# Side-chain changes at the interface between an antibody Fv and a thioesterase

The target is a thioesterase from Sphingomonadaceae; the sequence shown may be one domain of it. The binder is an antibody Fv, whose heavy- and light-chain residues carry the prefixes H: and L:, while target residues carry none. Numbering is sequential along each chain as shown.

Target sequence: MAKPDPALLDPARYPFSCTIETRFSDLDVNMHINHVALAGMVEDGRVRFHQKIGYSDLLVNQSSMVANLQVDFLGEGQYPAAIAVHSAVGEVGRTSHRIINLVTQDGRLIALAQTTIVAVGPDGPSPLPDRFRQAIPQWMLRA

Starting binder: VH: QVQLQQWGAGLLKPSETLSLTCGVYGESFGGYPWSWVRQPPGKRLEWIGEIIHLGFTDYHPSLKSRVTISLDMSKNQFSLNLTSVTAADTAVYFCARAPDLVNQYFAPWGQGTLVTVSS VL: DIQMTQSPSFVSASVGDRVTITCRASQGINNKLAWYQQKPGKAPKLVIYAASKLQSGVPSRFSGSGSGTEFTLTISSLQPEDFATYYCQHFYSSLSFGQGTKLEIK

This is the structural model for those sequences.
């Protein structure tokens, strides 16, 4: 199992962040945030990021589909401190793009997630529009 | 190490349907995008299309009306059907894998199948 | 649609020579470019991906450079087994290949 690229583990490289409150009901028997709840927080953060960038408005006669979610669990999340979900666009392909989410809590690394999202037109996957490609550079992972 | 092996009929008459199958060996079939690429004799490579593990397909616009790529998860196989062939469809056909959904470069490739459409 | 043009169409060179092959895109494609080596009767073999990254198992004499619209594949010291046709390929907003550069060893 390969370790995540260290460049992905620096919150300062992410152009967007949001805070998600933890809940006691999200804890597992060891009093850590359970993996299902954490995946849900990743999704919530990603959705907020897409809203910030205006993702739906960048599409042309297309919807979107999550084709893959990969999560590396880096540390244990705790209650009651809030978590931060840091978001950036990673690779941009012909019909799809990758969102990278880094989850931290009080400066600790909790998780790294990568989600692949496919733009879907009337006949299936279709190319991302030029307006999407023009808008995205400001939202990519910073150098 | 994953290997791709392909098979199917290599000689067709005009208006027939080209049908090729690619078998995946050595590693799990997985969620990789699987493509067909062709090369007319002496000419450049031409991407035909791909299929992903959810059954979604994406085809080159010039071929979309005639091409179907299908997936058989139980056999670790994917296939190409190209309808209404003409002499212009004469080419070596390759199956190939991309590493993921955002990176459409290809390794490994199948061994290639020459398909000739007679006049 | 993005047109990929390779130059030169043919290269004749000796073992040990440094060879450079160029691929030009009709519009910017960032680093969404790959290079392939194809020997007669064989499938293409990936050499370079992401414009400059060397594929596993490919000798270090191969290198790629460029971004945007102009890209190069360089073989620093040509070997007899490097005889082949080389293709560039982009996957930015569409997917297409260059017309190829045939490399012949003198």

All structures and binding outcomes described here are computed by a structure prediction model; none has been measured in an assay.

## H:I52L/H:F56L/H:Q104E/L:K32L

The predicted annotation for H:I52L/H:F56L/H:Q104E/L:K32L, made on the starting design, is strongly affinity-reducing. In the starting design, H:F56 in CDR-H2 lies against M65 and P125, with H:I52 only grazing M65. H:Q104 in CDR-H3 hydrogen-bonds to R94, and L:K32 in CDR-L1 forms a salt bridge with E91 and a hydrogen bond to the backbone of V92. In the variant, the model finds no reliable placement of the binder, so no new contacts can be read. Leucine at L:32 cannot pair with E91, which may contribute, but four changes arrive together and none can be singled out here. The starting design remains the incumbent.

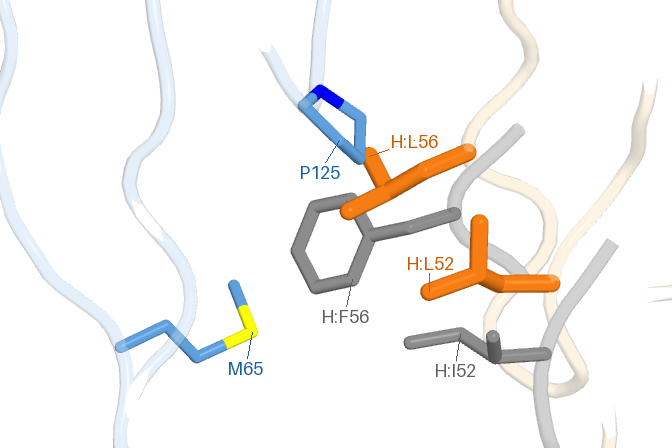
H:F56L and H:I52L near target residues M65 and P125, with the old side chains in gray, the new ones in orange and the target in blue. Here and below, any dashes link polar atoms that lie close in one sampled model; the text counts only contacts that most of the models share.

## L:L95A

L:L95A is predicted to render the binder far less potent at binding the target. L:L95 sits in CDR-L3, where it makes only slight contact with R94. With alanine there, the predicted binding mode is lost. Alanine is much smaller and offers less nonpolar surface, which may leave this part of the interface poorly filled, although so light a contact does not by itself explain so large a drop. The change is not kept.

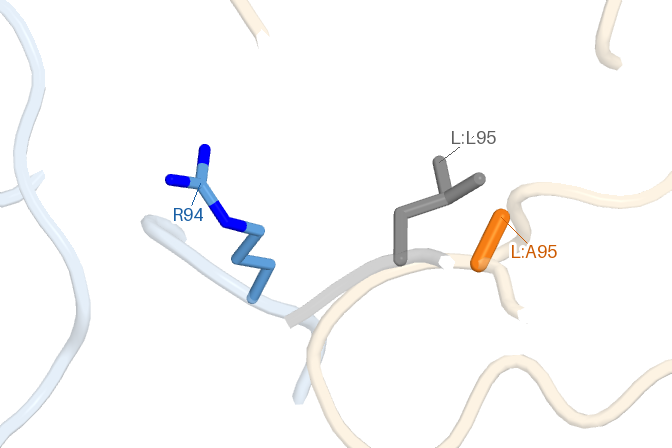
L:L95A and target residue R94.

## H:D100L

Relative to the incumbent, H:D100L seems, in the prediction, to strongly disfavor complex formation with the target. H:D100, in CDR-H3, forms a salt bridge with R98. Leucine is uncharged and cannot replace that pairing, and the model no longer arrives at a dependable complex. The likely reason is that R98 loses its charged partner and faces a nonpolar side chain instead. The incumbent keeps its aspartate.

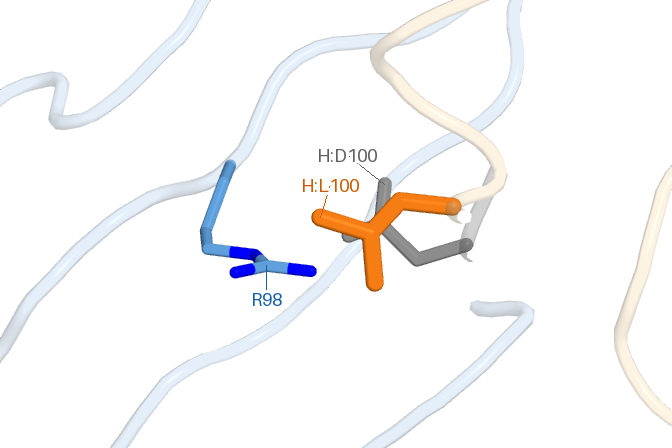
H:D100L and target residue R98.

## H:E50Y

Following H:E50Y, this binder is predicted to bind the target far more weakly. H:E50 belongs to CDR-H2 and touches R94 only lightly in the incumbent. Tyrosine removes a negative charge close to that arginine and puts a bulky aromatic ring in its place; either could plausibly be harmful. No trustworthy arrangement of the complex survives, so the new side chain's contacts remain unknown. The glutamate stays.

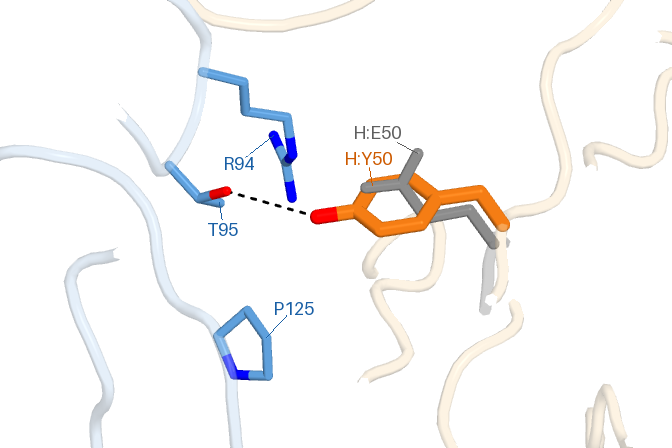
H:E50Y and target residues R94, T95 and P125.

## H:F56L

For the H:F56L variant, the predicted binding affinity improves. This change appeared earlier as one of four; here it stands alone. H:F56 rests on M65 and P125, and the leucine that replaces it rests on the same two residues. The list of contacts therefore does not explain the gain. One possibility is that leucine, smaller and more flexible than phenylalanine, fits better between these nonpolar neighbors. H:F56L is carried forward, and the design containing it becomes the incumbent.

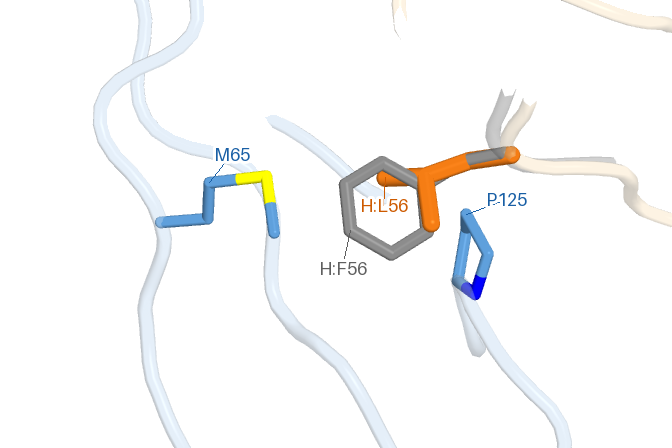
H:F56L and target residues M65 and P125.

## H:Q104E

As a result of H:Q104E, predicted affinity toward the target is gained. In CDR-H3, H:Q104 hydrogen-bonds to R94 and lies against it. Glutamate is nearly the same size but negatively charged: it keeps the packing and exchanges the neutral hydrogen bond for a salt bridge. Matching a positive arginine with a negative side chain is the probable source of the improvement. Nearby, H:V102 also gains contact with G93. The change joins H:F56L in the new incumbent.

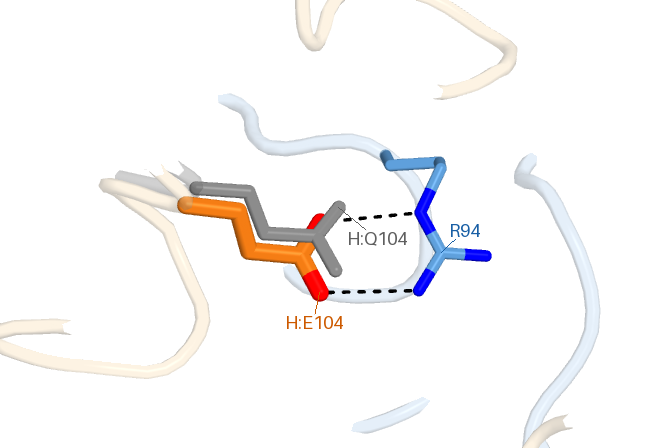
H:Q104E and target residue R94.

## L:K32L

The predicted annotation for L:K32L is affinity-neutral. In the incumbent, L:K32 hydrogen-bonds to the backbone of V92; leucine cannot, and merely brushes V92. Other contacts shift as well. L:F91 now packs against G93, while H:L101 loses its backbone hydrogen bond to S96 and its packing on T116, and H:V102 loses its contact with G93. Why these losses carry no net cost is not evident from the contacts.

The result also sheds light on the first variant. That design differs from this one only by H:I52L, so the earlier collapse probably depends on that change, at least in this background. The lysine is retained, since its replacement brings no improvement.

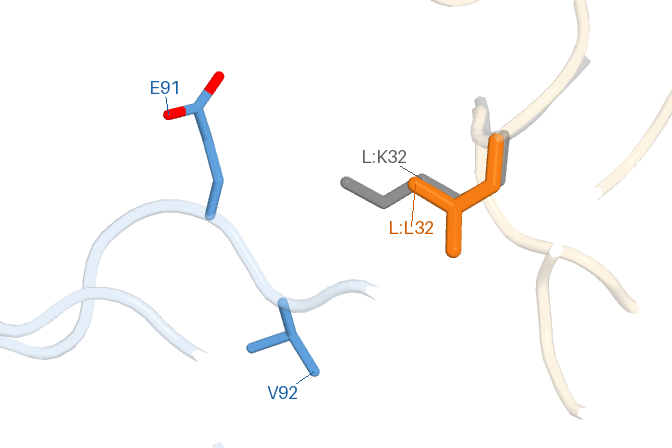
L:K32L and target residues E91 and V92.

## L:S93T

L:S93T is predicted to render the binder neither more nor less potent at binding the target. L:S93, in CDR-L3, lies loosely beside R94, P127 and R133. Threonine adds a methyl group and packs more firmly on R133, while H:D58 gives up its contact with P125. The small gain and the small loss may simply offset each other. The incumbent keeps its serine.

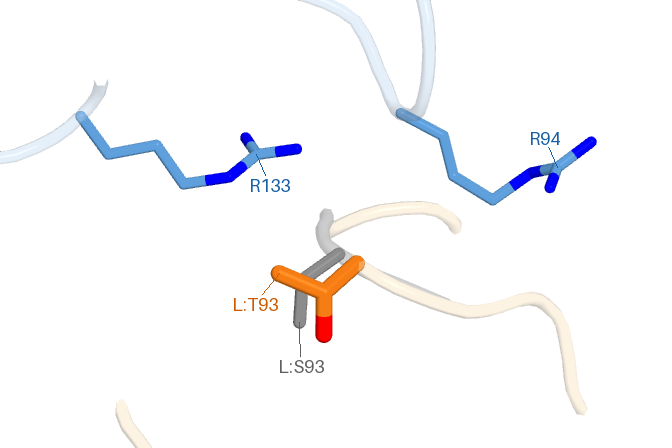
L:S93T and target residues R94 and R133.

## H:Y32K

Relative to the incumbent, H:Y32K seems, in the prediction, to strongly disfavor complex formation with the target. H:Y32 is in CDR-H1 and has no steady contact with the target, so the interface does not account for the damage. Lysine replaces an aromatic ring with a flexible, positively charged chain, which may suit neither the binder's own loops nor a target surface that already presents several arginines. The model cannot place this variant with confidence, and the tyrosine stays.

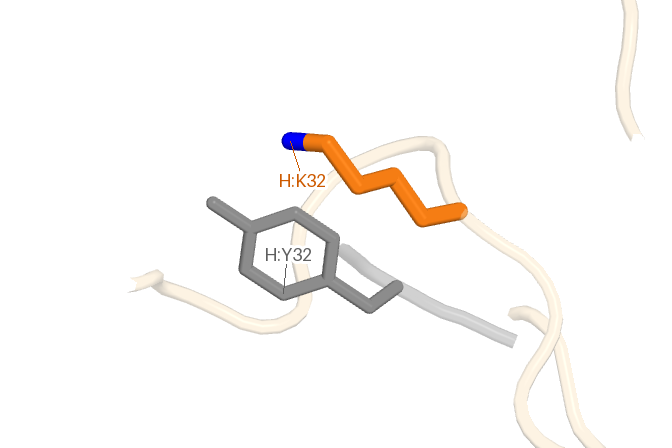
H:Y32K, with no target residue close enough to be drawn.

## H:P99E/L:F91W/L:S93T/L:L95I

Following H:P99E/L:F91W/L:S93T/L:L95I, this binder is predicted to bind the target more strongly. At H:99, in CDR-H3, neither proline nor glutamate has a steady target contact. The other three positions are in CDR-L3. L:W91 touches R94 as lightly as L:F91 did, L:T93 packs on R133, and L:I95 packs on R94, where leucine made only slight contact. Against this, H:W47 loses its packing on R94 and H:L101 its backbone hydrogen bond to S96.

Fuller light-chain contact with the two arginines may underlie the gain. L:S93T is neutral on its own, but the contributions of the other three changes are not separated. All four are carried forward in the new incumbent.

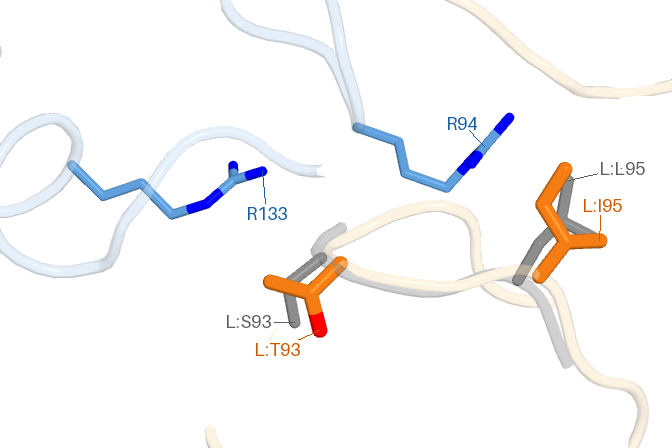
L:S93T and L:L95I with target residues R94 and R133.

## H:D58E

For the H:D58E variant, the predicted binding affinity holds steady. H:D58, in CDR-H2, forms a salt bridge with R94. Glutamate carries the same charge on a chain one carbon longer; it preserves the salt bridge and adds packing on P125. Retention of the charge probably explains why little changes, and the extra contact brings no visible benefit. The aspartate remains.

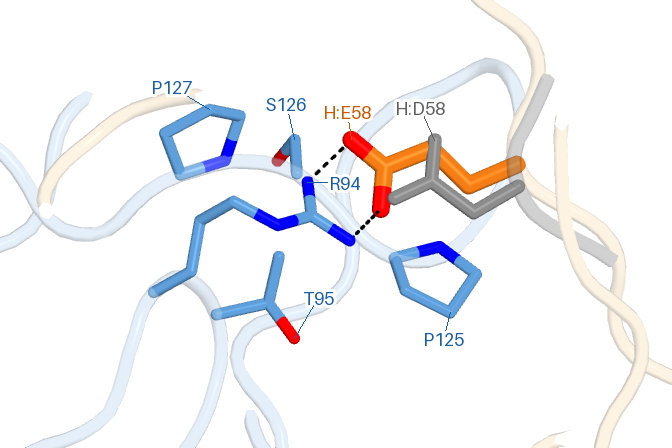
H:D58E and target residues R94, T95, P125, S126 and P127.

## H:L54I

As a result of H:L54I, predicted affinity toward the target is neither gained nor lost. H:L54, also in CDR-H2, has slight contact with M65, and isoleucine packs against the same residue more closely. The two side chains are equal in size and similarly nonpolar, which is likely why M65 accepts either. The incumbent keeps its leucine.

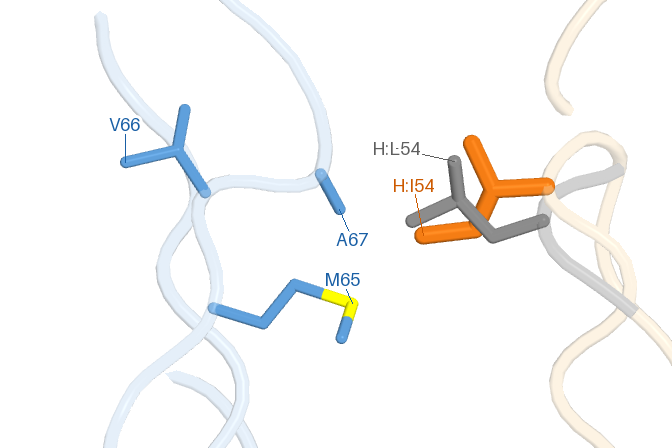
H:L54I and target residues M65, V66 and A67.

## H:D100F/H:L101V/H:E104Q/L:S94M

The predicted annotation for H:D100F/H:L101V/H:E104Q/L:S94M is strongly affinity-reducing. In the incumbent, H:D100 pairs with R98, H:L101 packs on T116, H:E104 forms its salt bridge with R94, and L:S94 lies loosely near R94. The variant removes both acidic side chains, shortens H:L101 and enlarges L:S94, and the predicted complex falls apart. Loss of negative charge opposite two arginines is a reasonable explanation, in keeping with the earlier failure of H:D100L, but the four changes are not separated. None is kept.

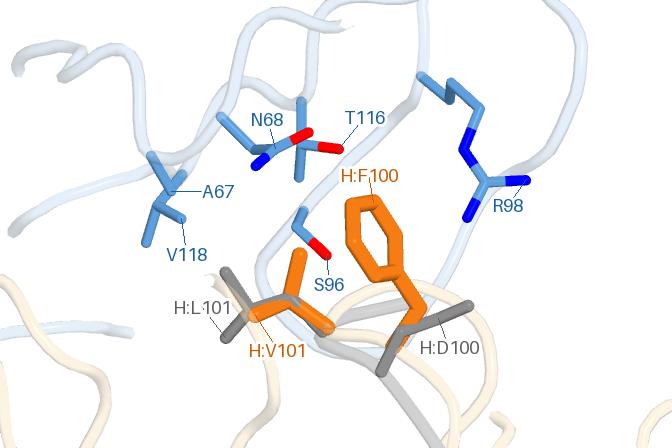
H:L101V and H:D100F with target residues A67, N68, S96, R98, T116 and V118.

## L:T93I

L:T93I is predicted to render the binder neither more nor less potent at binding the target. L:T93 packs on R133, and so does isoleucine. The exchange trades a hydroxyl group for more nonpolar surface, and the unchanged outcome suggests that neither feature matters much here. The threonine stays.

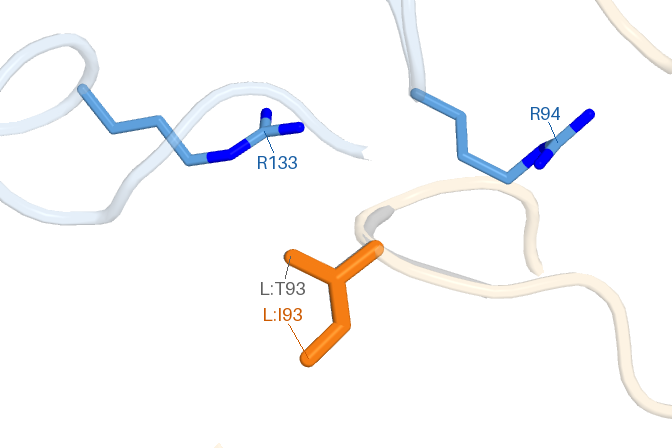
L:T93I and target residues R94 and R133.

## The final design

The best design overall is the incumbent carrying H:F56L, H:Q104E, H:P99E, L:F91W, L:S93T and L:L95I. It is predicted to bind far more strongly than the starting design, and its modelled interface is confident.

Final binder: VH: QVQLQQWGAGLLKPSETLSLTCGVYGESFGGYPWSWVRQPPGKRLEWIGEIIHLGLTDYHPSLKSRVTISLDMSKNQFSLNLTSVTAADTAVYFCARAEDLVNEYFAPWGQGTLVTVSS VL: DIQMTQSPSFVSASVGDRVTITCRASQGINNKLAWYQQKPGKAPKLVIYAASKLQSGVPSRFSGSGSGTEFTLTISSLQPEDFATYYCQHWYTSISFGQGTKLEIK

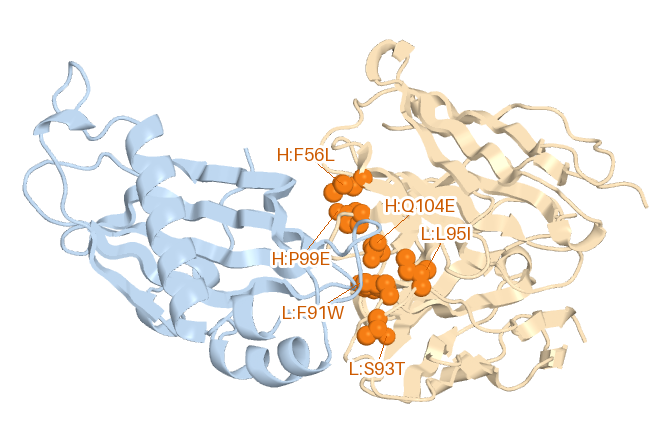
The whole final complex, with the target in pale blue, the binder in pale orange and the side chains that differ from the start as orange spheres.

## What this target wants from a binder

The predictions favor acidic side chains opposite the target's arginines. In the final model, H:E50, H:D58 and H:E104 all form salt bridges with R94, and H:D100 forms one with R98. Aspartate and glutamate serve equally well at H:58, and glutamate surpasses glutamine at H:104. Tyrosine at H:50 and leucine at H:100 are each predicted to be severely damaging.

Near M65 and P125, the predictions favor mid-sized nonpolar side chains: leucine over phenylalanine at H:56, and leucine or isoleucine at H:54. Isoleucine is best kept at H:52, where leucine is the probable cause of one collapse.

On the light chain, L:95 calls for a branched nonpolar residue facing R94. Alanine fails there, while isoleucine belongs to a successful set without being proven as its cause. L:93 tolerates serine, threonine or isoleucine beside R133. L:K32 pairs with E91 in the final model, yet leucine costs nothing in the one background where it is tested alone, so the lysine appears useful rather than essential.

Finally, the predictions advise against lysine at H:32, even though that position has no steady contact with the target.